Client: The target is a DM2 domain-containing protein from Pseudomonadota, possibly just one domain of it, and the binder is a nanobody.

Target sequence: MTPSPELAEIVGAAPLPRTEVIKKTWEHIKKHDLQDPANKRMVNADAKLRPIFGKPQVSMFEMTKLLNAHLR

Starting nanobody: QVQLQESGGGLVQAGDSLRLSCAASGRLLDDNLVGWFRQAPGKEREFVAASLLQTFYADSVKGRFTISRNNAKNTVYLQMNSLKPEDTAVYYCVAQYEVYDDEYDGLVLEDYWGQGTQVTVSS

A model of the two together, with the target as the first chain:
């Protein structure tokens, strides 16, 4: 599946499986410490995630749906 | 066509353990996101645990509860140890599946919920 330009900033532009998209996105989240420290199921958007989330914070259940919407 | 059925709830005493099961039918769990939520009377549903590439827990249950899955049995588990009266709730399992959406004209992810199983912890 092919990432959108926005998603490609995190996972690269080459086609890849949804599972790899989720894996690479979590690597980005951990690298940049984007989990809410009081509620670790919640992810705070940085500059790269903000265009994908459309809001400052989402749950991990919402995030999987939003990432899927950025795959063709 | 996808159905999730929780089991294993009941009445126990504080300090006891319970293991909840959530059997999926109709479709395989595969590597999909699965989780457990709970709702006490008069309160909002709250997150308990989830599993995708790794496991996640609410702070209130971390170290006491363990989510796991057995894909051969198409089943998700929640092992609950050192139960407390505040753990009393209806426990719901959830799993995400791809479904075709006519409006989107493609595959989307949808959350499927079980009917819930009651856990009651007496002091």

Where does the nanobody sit?

Consultant: On a mostly helical site. The target's I22, W26, M60 and F61 offer hydrophobic surface, while its R18, K30, R41 and K65 bring positive charge. All structures and binding effects here are computed, with nothing measured in an assay. Numbering runs sequentially along each chain, without an antibody scheme. Each candidate carries one nanobody mutation and is compared with the reference, the best design so far.

Client: What does Y104F do in CDR3?

Consultant: Predicted binding is about the same. Y104 only grazes the target's N68, A69 and L71, and phenylalanine makes no lasting contact, so the hydroxyl seems to contribute little at this stage. The starting design remains the reference.

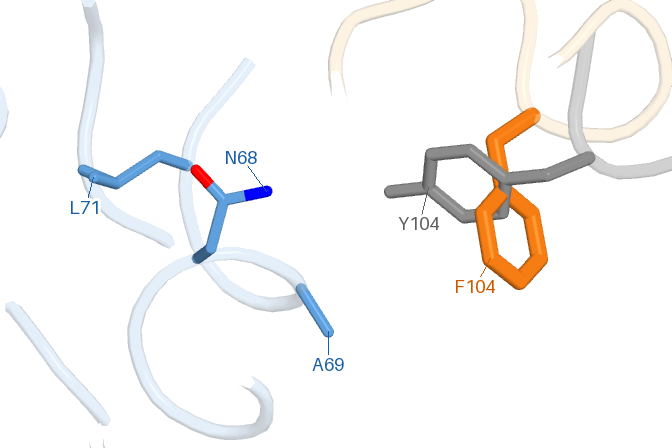
Y104F near the target's N68, A69 and L71, with the old side chain gray, the new one orange and target residues blue. These views use one predicted model apiece and draw its polar contacts as dashes; the discussion ignores those that don't recur across predictions.

Client: And L33T, in CDR1?

Consultant: That candidate is predicted to bind worse. L33 rests against the target's M60 and F61, whereas with threonine the complex has no reliable placement. A shorter, more polar side chain probably covers this hydrophobic patch poorly.

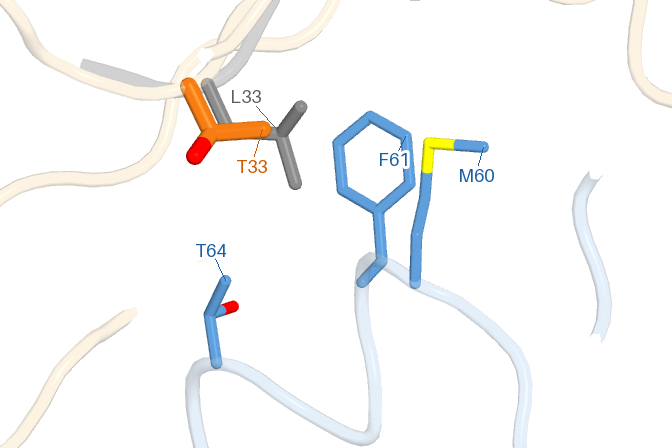
L33T beside the target's M60, F61 and T64.

Client: What about E98Y, in CDR3?

Consultant: It is predicted to bind better and becomes the reference. E98 both lies against the target's R18 and forms a salt bridge with it. Tyrosine keeps only the packing, and the nanobody's L109 loses contact with the target's N68. An aromatic ring can lie along arginine's flat guanidinium group, which may be worth more here than the charge pair.

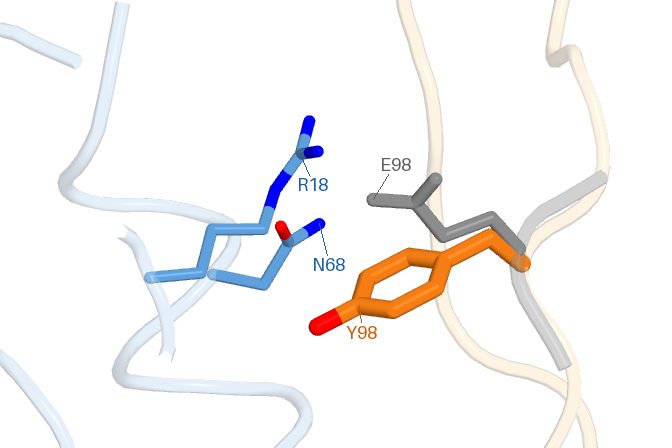
E98Y with the target's R18 and N68.

Client: How does L107D fare in the same loop?

Consultant: The prediction is better binding, so the reference now carries E98Y and L107D. Aspartate keeps the backbone hydrogen bond that leucine makes to the target's N68 and adds a salt bridge with R18. The nanobody's Y104 also gains a hydrogen bond to the target's A69 backbone. R18 now has both a ring and an acid as partners, a plausible source of the gain.

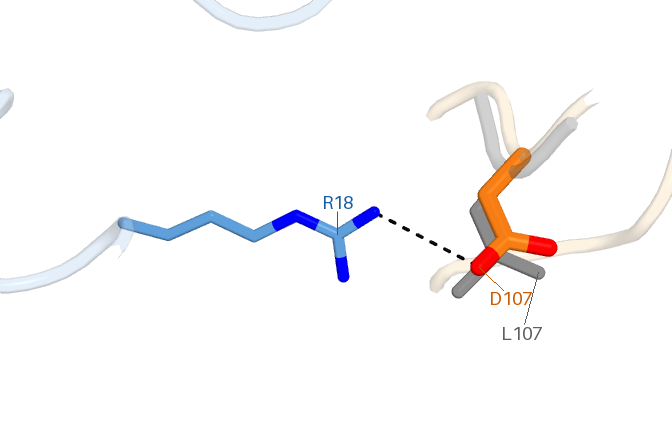
L107D with the target's R18.

Client: What happens with Y98W?

Consultant: It is predicted to bind much worse. In the reference, Y98 lies against the target's R18 and N68, and tryptophan does too. Elsewhere, the nanobody's F47 loses a contact with the target's F61, and Y104 loses its bond to A69. The larger ring may shift the whole fit.

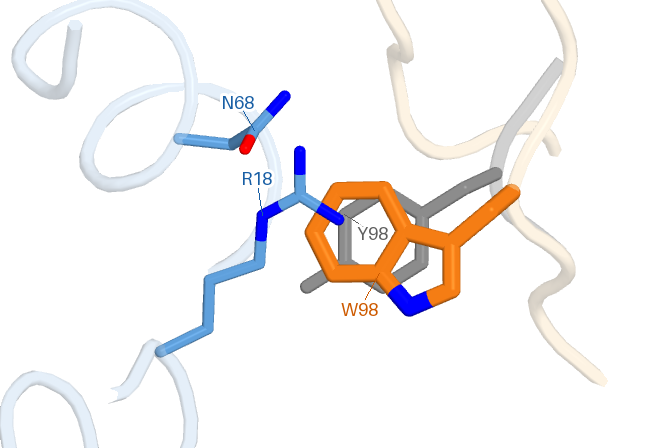
Y98W alongside the target's R18 and N68.

Client: And Q96E, also in CDR3?

Consultant: Much worse binding is predicted. Q96 packs against the target's F61 and hydrogen-bonds to both its backbone and T64. Glutamate keeps the packing and the T64 bond and gains a salt bridge with K65, but loses the backbone bond. Glutamine's amide can donate a hydrogen to a backbone carbonyl, which a carboxylate cannot, and the new charge pair apparently fails to compensate.

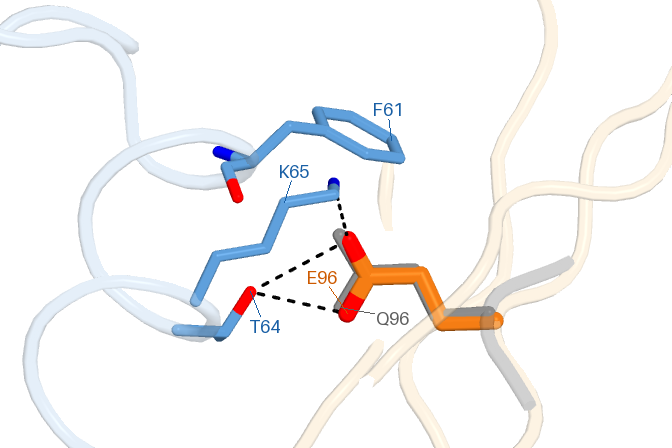
Q96E among the target's F61, T64 and K65.

Client: What does L109E do, further along CDR3?

Consultant: This candidate is predicted to bind much worse. Leucine leans on the target's T64 and K65. Glutamate lies against K65 and N68 and hydrogen-bonds to N68, but forms no salt bridge. The nanobody also loses the packing of Q96 on F61 and the bond from Y104 to A69, so accommodating the acid seems to disturb its neighbours.

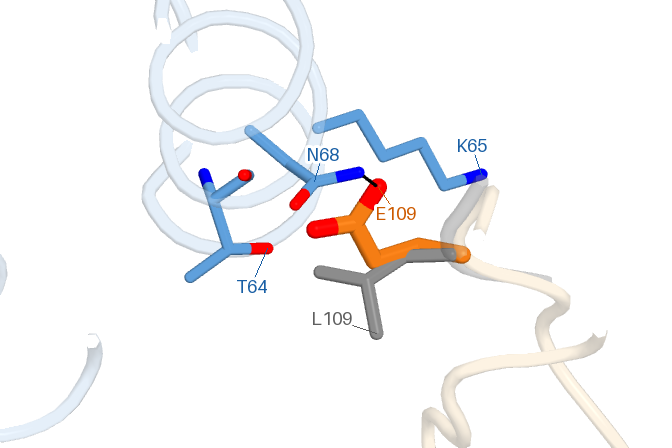
L109E by the target's T64, K65 and N68.

Client: How about Y98D?

Consultant: Predicted binding is worse. Aspartate exchanges tyrosine's packing against the target's R18 and N68 for a salt bridge with R18. The nanobody's L109 regains N68, but D107 loses its own bridge to R18, suggesting that the two acids compete for one arginine.

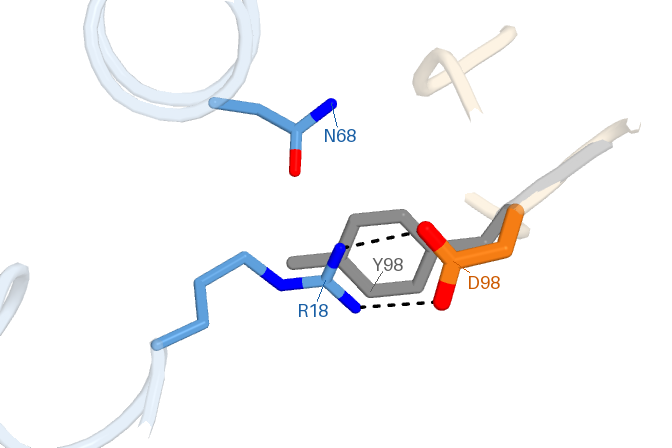
Y98D near the target's R18 and N68.

Client: And D31E, in CDR1?

Consultant: There is essentially no predicted change, and D31 stays. Either acid merely brushes the target's T19, so the extra methylene finds nothing new to hold.

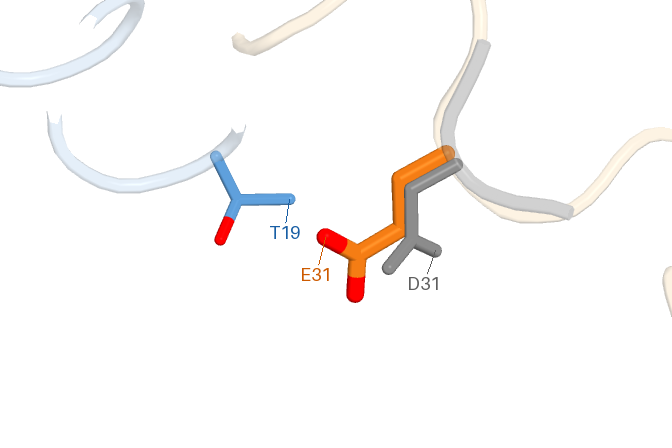
D31E next to the target's T19.

Client: What comes of L33E?

Consultant: It is predicted to bind much worse. Leucine's packing against the target's M60 and F61 gives way to a complex too uncertain to read contacts from. Burying a charge on that patch is likely costly, and together with threonine this points to a need for a nonpolar side chain.

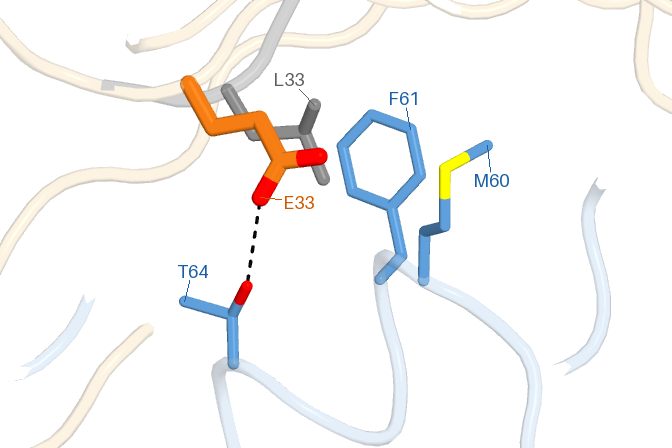
L33E at the target's M60, F61 and T64.

Client: What about Q96R?

Consultant: The prediction is much worse binding. Arginine retains glutamine's contacts with the target's F61 and T64, but puts a positive charge close to K65. The nanobody's D111 loses its salt bridge with that lysine and Y104 its bond to A69, although D107 gains packing against R18. Repulsion and added bulk are the likely costs.

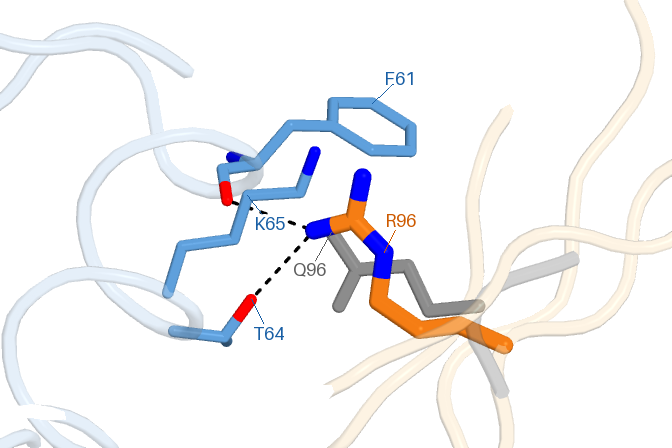
Q96R with the target's F61, T64 and K65.

Client: And D111S, near the end of CDR3?

Consultant: That one is predicted to bind worse. The salt bridge with the target's K65 becomes a hydrogen bond, and the nanobody's Q96 stops packing against F61. New backbone hydrogen bonds from Y104 and D105 to the target's R72 do not make up the difference, so K65 appears to prefer a charged partner here.

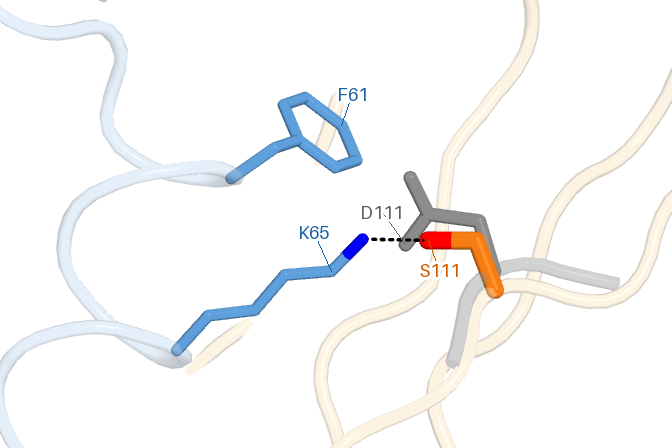
D111S near the target's F61 and K65.

Client: How does Y98K fare?

Consultant: Much worse binding is predicted. Where tyrosine covers the target's R18 and N68, lysine finds no stable contact. The nanobody's L109 picks up N68, while F47 loses F61. A flexible, positive side chain is probably a poor neighbour for arginine.

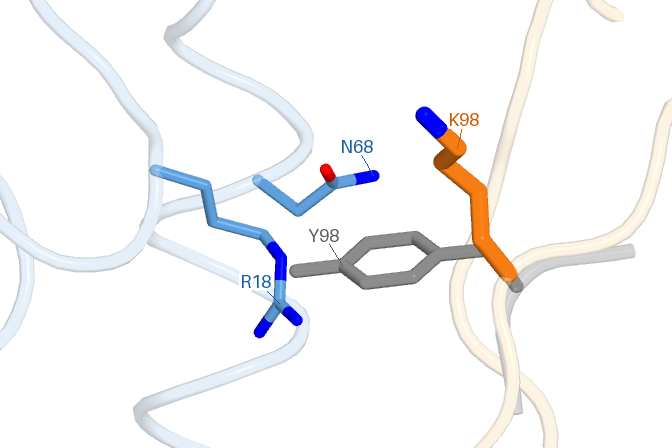
Y98K beside the target's R18 and N68.

Client: What does Q96V do?

Consultant: It is predicted to bind much worse, and the nanobody has no dependable placement. Valine's side chain cannot make glutamine's hydrogen bonds to the target's F61 backbone and T64. Taken with glutamate and arginine, this suggests the position needs a neutral, polar group with sufficient reach.

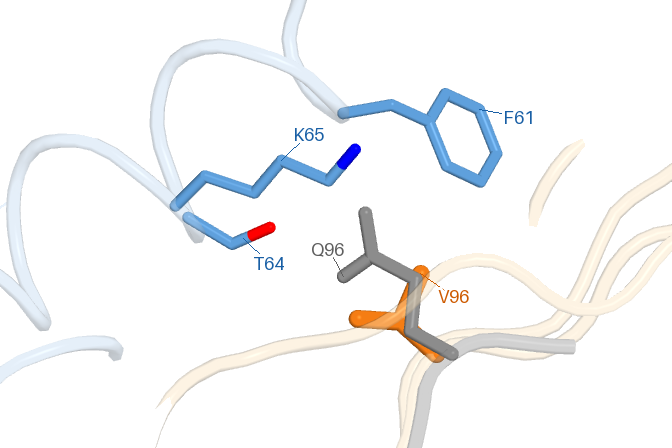
Q96V by the target's F61, T64 and K65.

Client: And L109F?

Consultant: This candidate is predicted to bind much worse. Phenylalanine keeps leucine's contacts with the target's T64 and K65 and adds N68. However, the nanobody's Y98 loses N68 and F47 loses F61, so the ring may be crowding out more useful contacts.

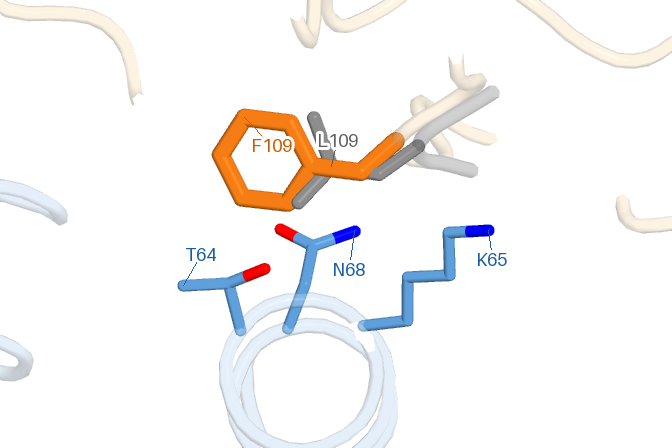
L109F against the target's T64, K65 and N68.

Client: What about Y98E, restoring the starting residue?

Consultant: Predicted binding is worse. Glutamate packs against the target's R18 and forms a salt bridge with it, but lacks tyrosine's contact with N68, which the nanobody's L109 takes up. As with Y98D, D107 loses its bridge, so one charge pair simply replaces another while the ring is lost.

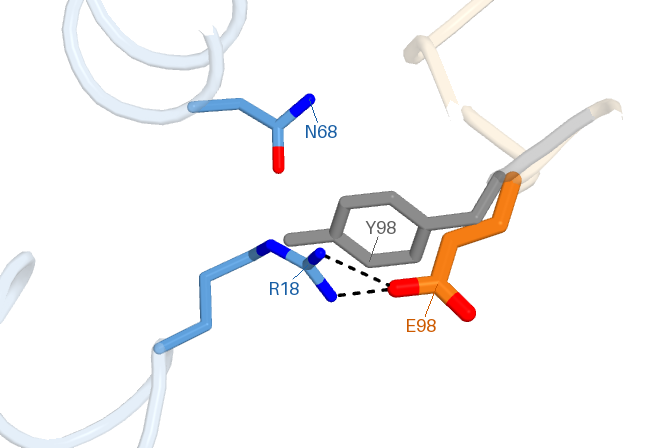
Y98E with the target's R18 and N68.

Client: What happens with L109G?

Consultant: It is predicted to bind better and becomes the reference. Leucine's packing against the target's T64 and K65 disappears, and glycine only skims K65 and N68. The nanobody's D31 now lies against R18 and forms a salt bridge with it, while D107 loses its bridge. Q96 shifts its packing from F61 to K65, and F47 loses F61. These exchanges do not clearly explain the gain, but since glutamate and phenylalanine both do badly, extra room or backbone freedom may let the loop settle.

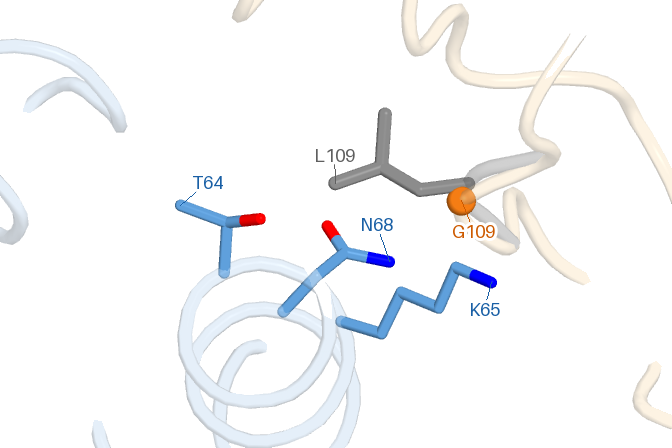
L109G near the target's T64, K65 and N68.

Client: And Y98K on this reference?

Consultant: Much worse binding is predicted. Lysine does lie against the target's R18 this time, but that brings like charges together, and tyrosine's contact with N68 is gone. A new backbone hydrogen bond from the nanobody's D31 to R18 evidently cannot offset this.

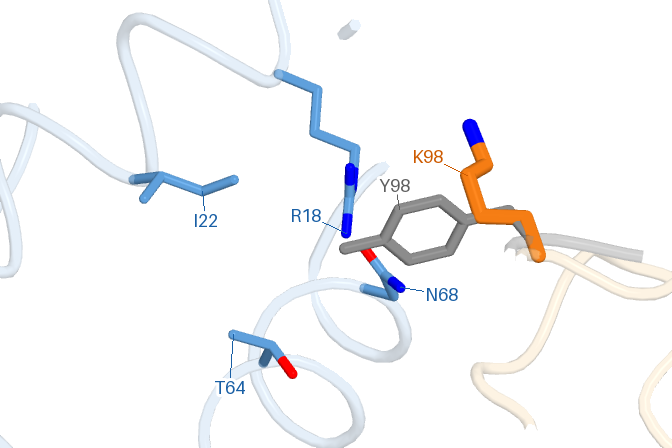
Y98K among the target's R18, I22, T64 and N68.

Client: Which design comes out best overall?

Consultant: The one carrying E98Y, L107D and L109G. It is predicted to bind much better than the starting nanobody, and its interface is modelled with confidence.

Its sequence is: QVQLQESGGGLVQAGDSLRLSCAASGRLLDDNLVGWFRQAPGKEREFVAASLLQTFYADSVKGRFTISRNNAKNTVYLQMNSLKPEDTAVYYCVAQYYVYDDEYDGDVGEDYWGQGTQVTVSS

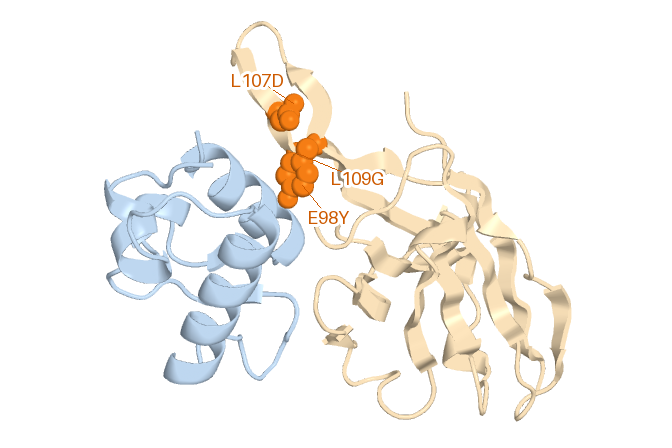
The whole final complex, with the target pale blue, the nanobody pale orange and the side chains that differ from the start as orange spheres.

Client: So what does this target want from a binder?

Consultant: The predictions favor hydrophobic cover for the target's M60 and F61, with leucine at nanobody position 33. The nanobody's F37, A50, V94 and F56 also meet this patch, and L52 and L53 cover the target's I22, though none of these is varied.

At the polar edge, they favor glutamine at 96 to hydrogen-bond with the target's F61 backbone and T64, and aspartate at 111 to pair with K65. The target's R18 is best served by tyrosine at 98 with an acid nearby. Aspartate is favored at 107, although D31 supplies the salt bridge in the best design. Position 109 does best as glycine.

They disfavor polar or charged residues at 33, a charge or valine at 96, a charge or tryptophan at 98, glutamate or phenylalanine at 109, and losing the acid at 111. Although the site is rich in positive charge, the predictions favor an added acid only where it leaves the existing packing and hydrogen bonds intact.